# Side-chain swaps in a nanobody against a DUF4143 protein

The target is a bacterial DUF4143 domain-containing protein, possibly a single domain of it: MSYYRTPAGVEIDFIIETAKRRPGSDPRVVAVEVKRAERWDRAWEKALLSLSASAGVKVERMIGVYCGTRAYRFGDVQVWPVADFVKALYGGDVF

The starting nanobody, numbered sequentially rather than by an antibody scheme: DVQLQASGGGSVQAGGSLRLSCVASQNLSYAISVGWYRQVPGSQRERVALIFGDDPEYAGSVEGRFTISRDNAKNSIYLQMNNLKPEDSAVYYCRADYILIYWGQGTQVTVSS

Structure prediction before any mutation:
Amino acid sequence: MSYYRTPAGVEIDFIIETAKRRPGSDPRVVAVEVKRAERWDRAWEKALLSLSASAGVKVERMIGVYCGTRAYRFGDVQVWPVADFVKALYGGDVF
Amino acid sequence: DVQLQASGGGSVQAGGSLRLSCVASQNLSYAISVGWYRQVPGSQRERVALIFGDDPEYAGSVEGRFTISRDNAKNSIYLQMNNLKPEDSAVYYCRADYILIYWGQGTQVTVSS
Repeated sequence: MSYYRTPAGVEIDFIIETAKRRPGSDPRVVAVEVKRAERWDRAWEKALLSLSASAGVKVERMIGVYCGTRAYRFGDVQVWPVADFVKALYGGDVF
Repeated sequence: DVQLQASGGGSVQAGGSLRLSCVASQNLSYAISVGWYRQVPGSQRERVALIFGDDPEYAGSVEGRFTISRDNAKNSIYLQMNNLKPEDSAVYYCRADYILIYWGQGTQVTVSS
């Protein structure tokens, strides 16, 4: 999937499937949690971590996106300012 | 698709210096993180240094001796390695974190006593 949704004023979760699905193997994904907040709340990582623990999918990367200015690393979850996430999308990796 | 080309490895005596370079095929300013990792045969690849956002971080074993830098205008990542020790011998890999993670092909560093 190459699309993501950014409805104004609401929480958006994205699953970016890598293009390399093999028969009989789990889909491989980058999981993205988007929050319309200027401060990141660590409780929001639960959805990402829950998906990462699920059978039937291989989560290669977990990214939280928020409206603040600093990037953070919290274990296996990276938290990015939305400006940096948008720049990374333009880097051609996903589309 | 991003390709990373690593170079600058070689053989040096203990106490010597090397400078590793890594050139990205895409605008490096779009990467949230860049780094250098190393691997000896039979071991897992370990982090040596990274820049996450604007903040450099180093493994304790190399802090004070190695310096990571990036030059976004040249799409390049560097690792200055000073006061090299035999235990620094490894294949060194650059890494760049866009939405997806990309690795360089590796460059061998060999430090003899």

All structures here are computed, and each verdict on binding comes from a prediction of the interface, not from a measurement.

## D55V and D97L

Q: The starting design is our first baseline. Its Asp55 (CDR2) forms a salt bridge with target Arg70, while Asp97 (CDR3) pairs with target Arg61 and hydrogen-bonds to Gln78. What happens when both become hydrophobic?

A: The mutant ranks far worse and has no reliable pose, so the baseline stays. Neither valine nor leucine can balance an arginine's charge, which probably matters, though the two swaps cannot be judged separately.

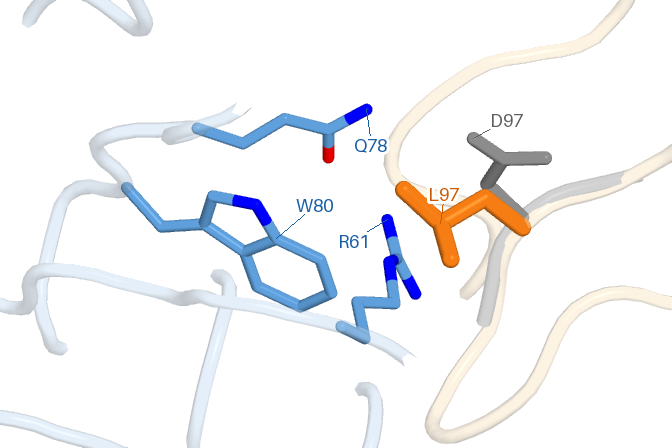
D97L is laid onto the baseline's pose near target Arg61, Gln78 and Trp80, with the old side chain gray, the new one orange and target residues blue. Only one of the repeated predictions is pictured each time, with dashes for its possible hydrogen bonds; a bond that most other predictions lack is treated as absent in the text.

## F52R, E57D and L100R

Q: In CDR2, Phe52 lies against target Ala71, Tyr72, Arg73 and Gln78, and Glu57 pairs with that arginine. Leu100 in CDR3 grazes target Thr18, Val30, Arg61 and Asp93. How do two arginines and a shorter acid fare?

A: The calculation strongly disfavors them and cannot place the binder with confidence. Both new arginines would sit near target arginines, suggesting repulsion, and aspartate may not reach as far as glutamate.

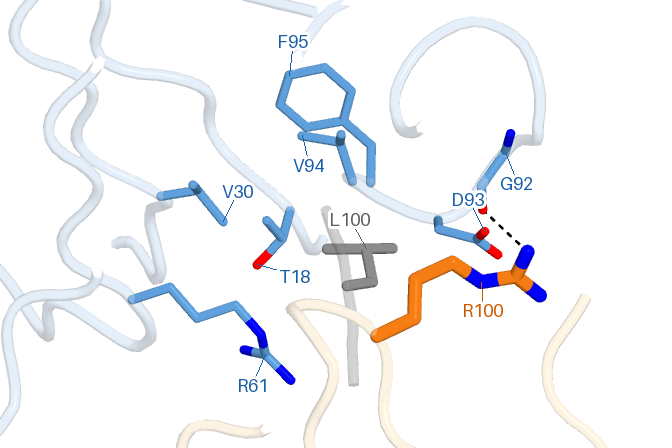
L100R is shown with target residues including Thr18, Val30, Arg61 and Asp93.

## Y30D and E57Q

Q: Tyr30 in CDR1 rests on target Lys87, Tyr90 and Gly91, and Glu57 has its salt bridge to target Arg73. What follows from adding an acid at one site and removing one at the other?

A: This is a predicted loss, and the baseline holds. Binder Asp30 touches only target Lys87, without a salt bridge, while Gln57 holds target Arg73 by a hydrogen bond. Reduced packing and the missing charge pair are both plausible costs.

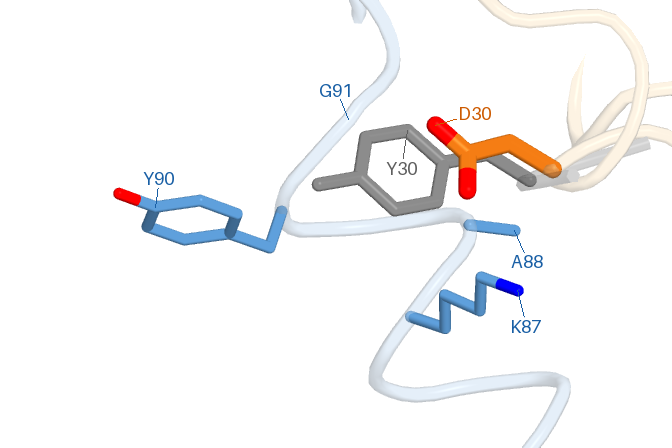
Y30D appears beside target Lys87, Ala88, Tyr90 and Gly91.

## L50N, L100S and Y102F

Q: These binder residues make only light contact: Leu50 (CDR2) with target Arg73, Leu100 with the patch around target Thr18, and Tyr102 (CDR3) with target Asp93. Does changing them matter?

A: The mutant underperforms in silico and is dropped. Asn50 still skims target Arg73, Ser100 brushes only target Arg61, and Phe102 now grazes target Gly92. Losing leucine's nonpolar bulk may contribute, but such faint contacts explain little.

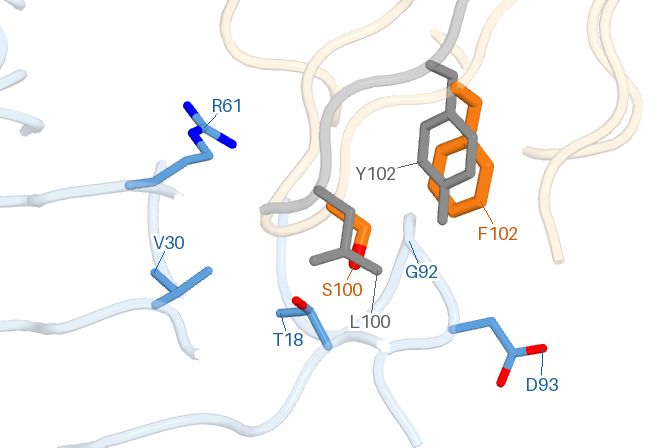
L100S and Y102F are drawn with target Thr18, Val30, Arg61, Gly92 and Asp93.

## Y98H and I101L

Q: Two CDR3 residues meet target Arg61, Tyr98 through a backbone hydrogen bond and Ile101 through packing. What do a smaller ring and an isomeric side chain do?

A: The result is far inferior by the score, with no dependable pose. Histidine could in principle make the same backbone bond, and leucine is as nonpolar as isoleucine, so the old contacts offer no clear explanation.

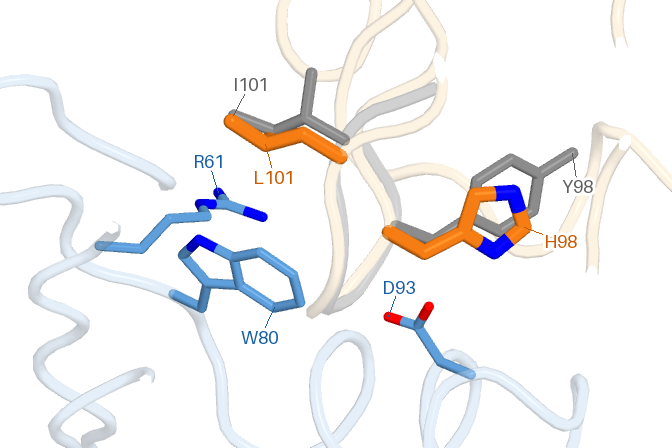
Y98H and I101L are shown near target Arg61, Trp80 and Asp93.

## Y30G and I32Y

Q: In CDR1, Tyr30 covers target Lys87, Tyr90 and Gly91, while Ile32 nestles against target Ala71, Trp80 and Asp84. What if the first loses its ring and the second gains one?

A: A large predicted loss follows, and the placement is uncertain. Glycine gives up side-chain packing and may loosen the loop, while tyrosine could be too bulky beside target Trp80.

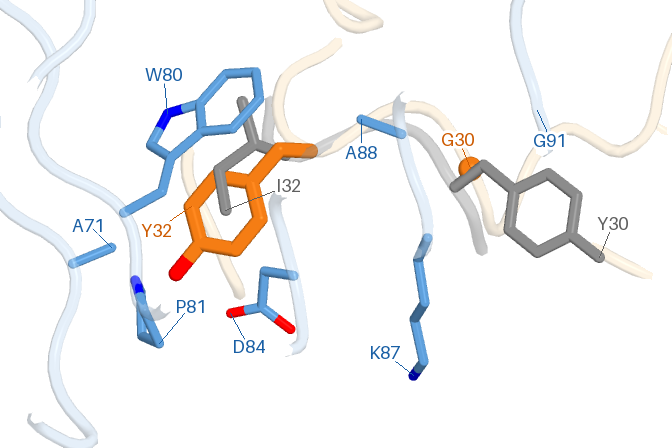
I32Y and Y30G appear with target residues including Trp80, Asp84, Lys87 and Gly91.

## F52K and Y98R

Q: Binder Phe52 lies across target residues 71 to 73 and Gln78, and the backbone of Tyr98 bonds to target Arg61. How does the design respond when both rings become basic side chains?

A: It ranks much worse, and no trustworthy complex emerges. Each swap trades a flat surface for a flexible positive charge near a target arginine, a likely mismatch at both sites.

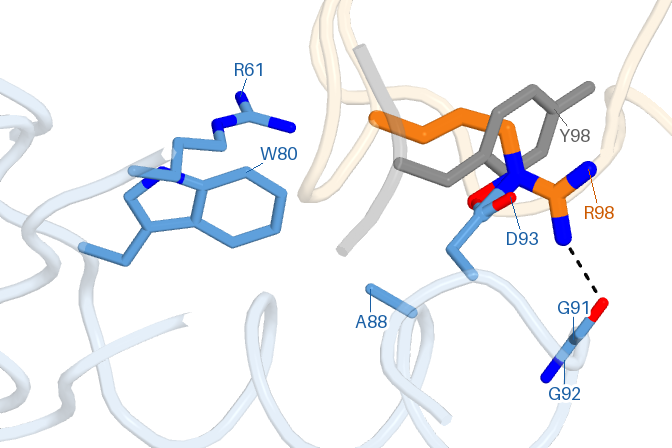
Y98R is drawn among target Arg61, Trp80, Ala88, Gly91, Gly92 and Asp93.

## I32Y and F52A

Q: Binder Ile32 and Phe52 both touch target Ala71, the former also reaching Trp80 and the latter Tyr72 and Arg73. What comes of enlarging one and shrinking the other?

A: This mutant is heavily disfavored by the calculation, its pose unresolved. A ring at binder position 32 apparently cannot stand in for the one at 52, where alanine would leave the target's strand surface uncovered.

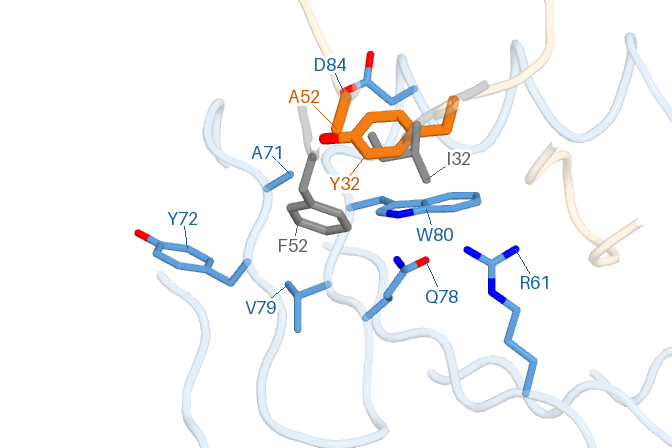
I32Y and F52A are shown with target residues including Ala71, Tyr72, Gln78 and Trp80.

## F52V and D97Q

Q: Binder Phe52 and Asp97 share a partner in target Gln78, and they also engage target Arg73 and Arg61, respectively. How do a small hydrophobe and a neutral amide compare?

A: They are markedly inferior by the score, and the binder has no assured position. Valine probably covers less than the ring does, and glutamine can hydrogen-bond but cannot form a salt bridge.

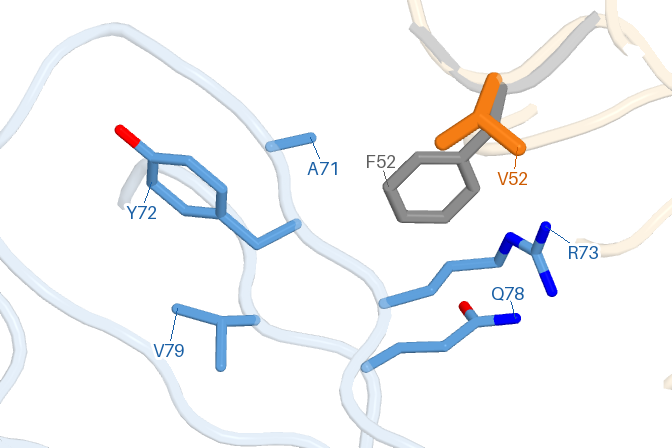
F52V is laid onto the baseline's pose by target Ala71, Tyr72, Arg73 and Gln78.

## I32Y and L100P

Q: Binder Ile32 sits against target Trp80 and Asp84, and Leu100 lightly meets target Thr18, Val30, Arg61 and Asp93. What do tyrosine and proline bring?

A: They bring a steep predicted loss and no credible pose. Proline removes a backbone NH and may bend CDR3 awkwardly. Tyrosine at binder position 32 has now featured in three losses, which suggests crowding, although it never appears alone.

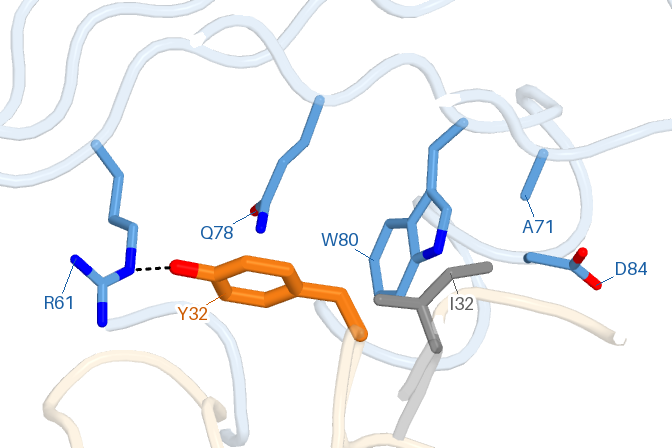
I32Y appears near target Arg61, Ala71, Gln78, Trp80 and Asp84.

## Y30Q and I99G

Q: Ile99 in CDR3 tucks among target Trp80, Phe85, Ala88, Leu89 and Val94, with backbone bonds to Arg61 and Asp93. Binder Tyr30 leans on target Lys87, Tyr90 and Gly91. What happens with glycine at 99 and glutamine at 30?

A: The mutant underperforms badly in silico, without a settled pose. Glycine would empty a hydrophobic pocket and make the bonded backbone more flexible. That seems the likelier cause, but the glutamine may contribute.

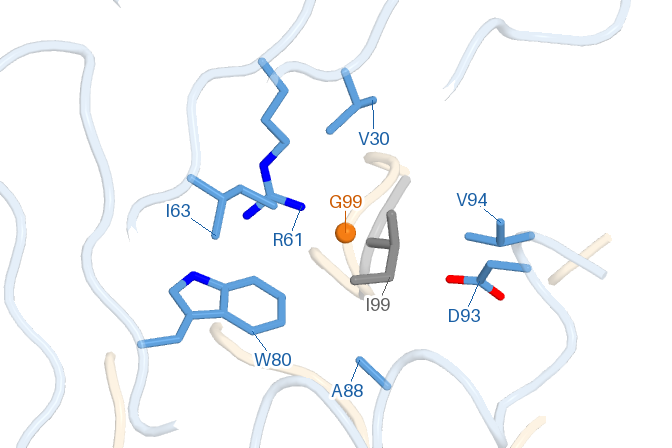
I99G is laid onto the baseline's pose among target residues including Val30, Ile63, Trp80 and Val94.

## Y30W and F52G

Q: Binder Tyr30 contacts the target helix around Lys87, and Phe52 the surface around target Tyr72. How does a larger ring at the first site combine with no side chain at the second?

A: The pair ranks far worse, and the docking is unreliable. Stripping the packing from binder position 52 is a plausible cause, so this says little about tryptophan at 30.

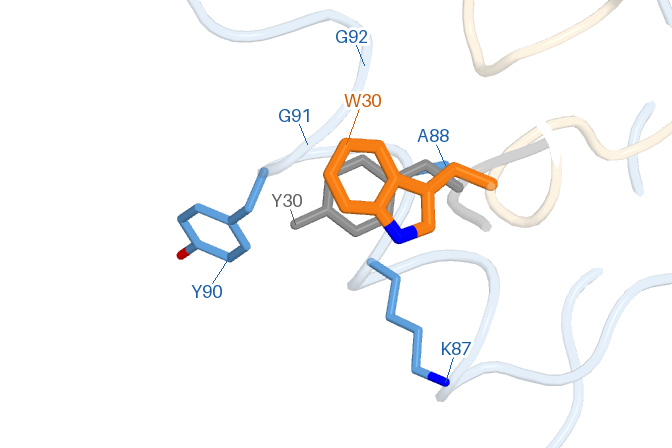
Y30W is shown beside target Lys87, Ala88, Tyr90, Gly91 and Gly92.

## I32L and Y98F

Q: Binder Ile32 touches target Ala71, Trp80 and Asp84, and Tyr98 makes its backbone bond to target Arg61. What is the effect of rebranching one side chain and removing the other's hydroxyl?

A: The mutant is superior by the score and becomes the baseline. Leu32 keeps target Trp80 and Asp84 and trades Ala71 for Ala88. Phe98 retains the backbone bond and settles against target Ala88, Gly91 and Gly92, while binder Phe52 gains contact with target Trp80. Such small target residues let a nonpolar ring approach closely, which may help, though neither swap is tested alone.

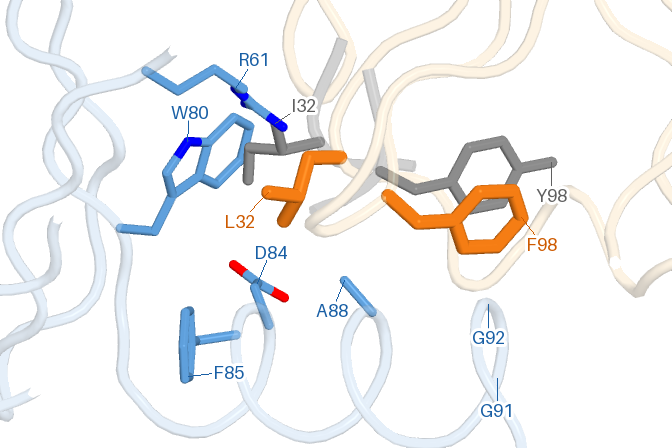
I32L and Y98F are drawn with target residues including Trp80, Asp84, Ala88, Gly91 and Gly92.

## Q26N and F52K

Q: Gln26 in CDR1 just grazes target Gly91, and Phe52 now spans target Ala71, Tyr72, Arg73, Gln78 and Trp80. How do asparagine and lysine fare on this baseline?

A: The calculation disfavors them sharply and finds no convincing pose, so both are discarded. Gln26 has little contact to lose, which points toward the lysine, lacking a ring and sharing the charge of target Arg73.

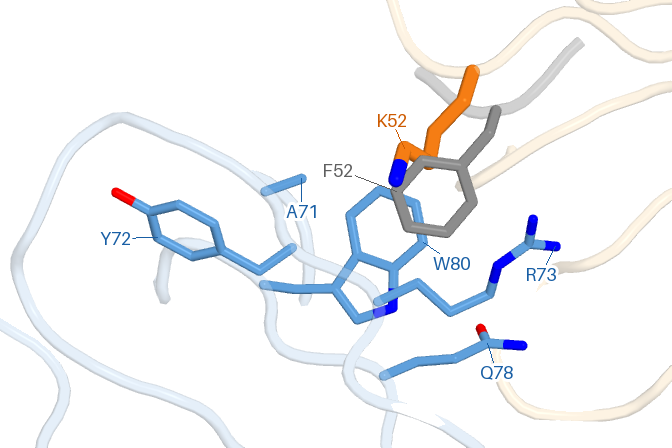
F52K appears with target Ala71, Tyr72, Arg73, Gln78 and Trp80.

## G53K and I99V

Q: Gly53 in CDR2 scarcely meets target Trp80. Binder Ile99 now contacts target Val30, Phe85, Ala88 and Leu89, with a backbone bond to Arg61. What follows from adding a long basic side chain and trimming one carbon?

A: This is a predicted gain, and both swaps join the baseline. Lys53 lies along target Trp80, forms a salt bridge with Asp84 and hydrogen-bonds to the backbone of Thr69. Val99 loses target Val30 but keeps its other contacts. The lysine's added contacts may drive the gain, with valine still filling enough of the pocket.

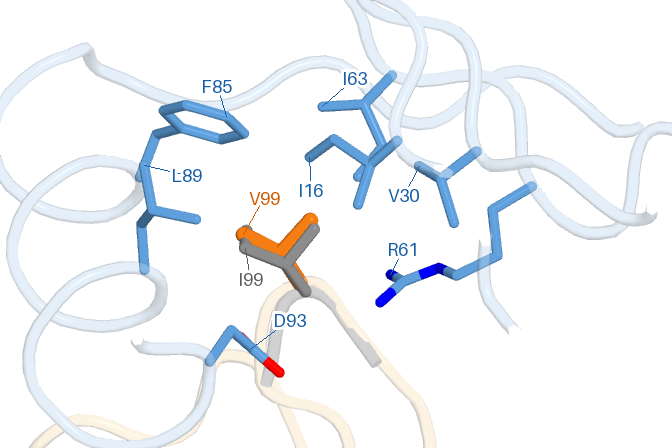
I99V is shown among target residues including Val30, Arg61, Phe85 and Leu89.

## L32F, V99R and L100K

Q: Binder Leu32 rests on target Trp80, Asp84 and Ala88, Val99 occupies the pocket by target Phe85 and Leu89, and Leu100 touches target Thr18. What do a ring and two positive charges do here?

A: The mutant ranks far below the baseline, with no secure pose, and is dropped. Burying arginine in a nonpolar pocket is probably costly. Phenylalanine may crowd position 32 as tyrosine seemed to, and lysine would add positive charge near target Arg61.

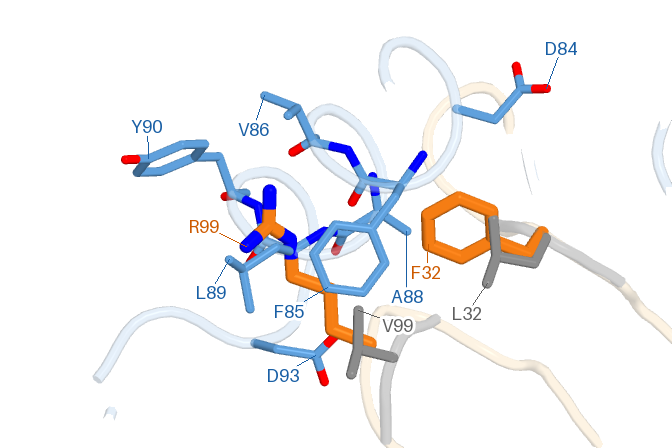
V99R and L32F are laid onto the baseline's pose near target Asp84, Phe85, Ala88 and Leu89.

## Y30V, V34M and I101P

Q: Binder Tyr30 currently meets target Lys87 and Gly91, Val34 in CDR1 has no steady target contact, and Ile101 leans on target Arg61. How do valine, methionine and proline perform?

A: They outperform the baseline in silico and are carried forward. Binder Val30 keeps both contacts, so a ring seems unnecessary there, and Met34 still has no steady partner. Pro101 touches target Glu60 as well as Arg61 and may stiffen CDR3.

Elsewhere, binder Ser33 gains a hydrogen bond to target Gln78, and Leu50 closes against target Arg73. However, binder Lys53 loses its bonds to target Thr69 and Asp84, and binder Arg95 nears the like-charged target Arg61. With such mixed changes, no single swap earns the credit.

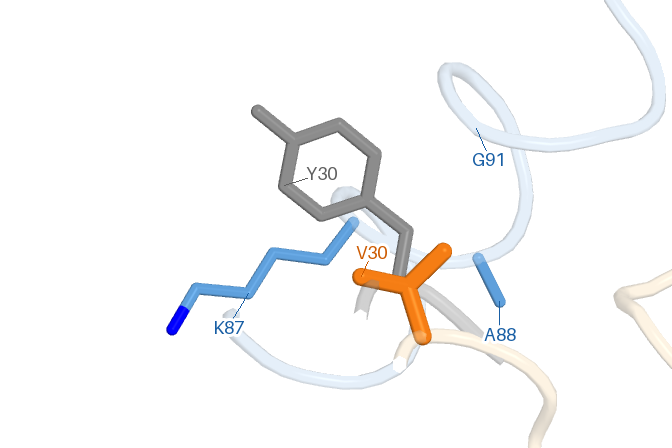
Y30V is drawn beside target Lys87, Ala88 and Gly91.

## L50R and Y102Q

Q: Binder Leu50 now sits against target Arg73, and Tyr102 both touches and hydrogen-bonds to target Asp93. What happens with arginine and glutamine in their places?

A: The predicted loss is large and the pose indeterminate, so the baseline stands. Arg50 would likely repel target Arg73, while glutamine may not match tyrosine's reach or surface.

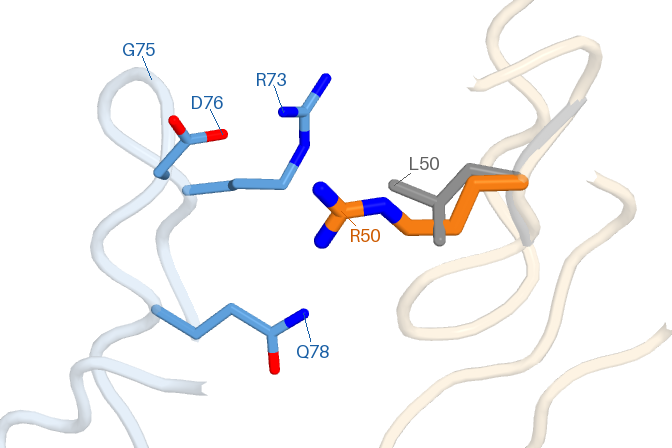
L50R is laid onto the baseline's pose near target Arg73, Gly75, Asp76 and Gln78.

## The resulting design

The best design overall carries Y30V, I32L, V34M, G53K, Y98F, I99V and I101P. It ranks far better than the start and has a confidently predicted interface.

Its sequence is: DVQLQASGGGSVQAGGSLRLSCVASQNLSVALSMGWYRQVPGSQRERVALIFKDDPEYAGSVEGRFTISRDNAKNSIYLQMNNLKPEDSAVYYCRADFVLPYWGQGTQVTVSS

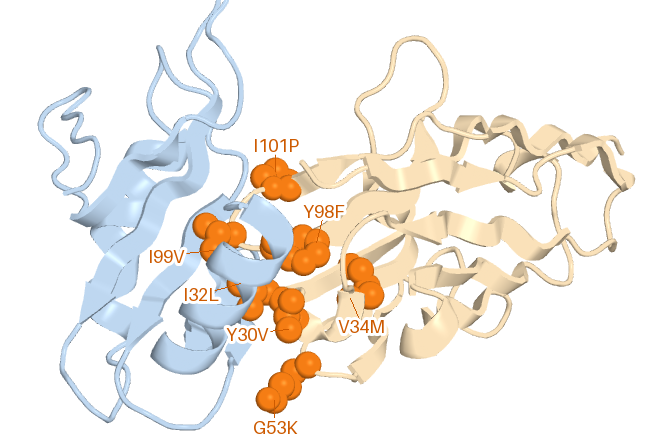
The final complex shows the target in pale blue, the binder in pale orange and the side chains that differ from the start as orange spheres.

## What this target wants from a binder

These preferences are inferred from swaps made in combination. In CDR3, the predictions favor valine or isoleucine at 99, by target Phe85 and Leu89, and phenylalanine at 98, over target Ala88, Gly91 and Gly92. Backbone bonds from binder residues 98 to 100 hold target Arg61 and Asp93. Leucine at 100, proline at 101 and tyrosine at 102 complete the favored loop.

Around target Trp80, the calculations favor leucine at binder position 32, lysine at 53 and phenylalanine at 52, where every replacement comes with a large predicted loss. Valine suffices at 30. Near target Arg73 and Arg61, they favor keeping binder Leu50, Glu57 and Asp97, although Asp97 ends up with a packing contact in place of its salt bridge.

The predictions argue against aromatic rings at binder position 32, glycine or arginine at 99, and new positive charges at 50, 52, 98 or 100, close to the target's arginines.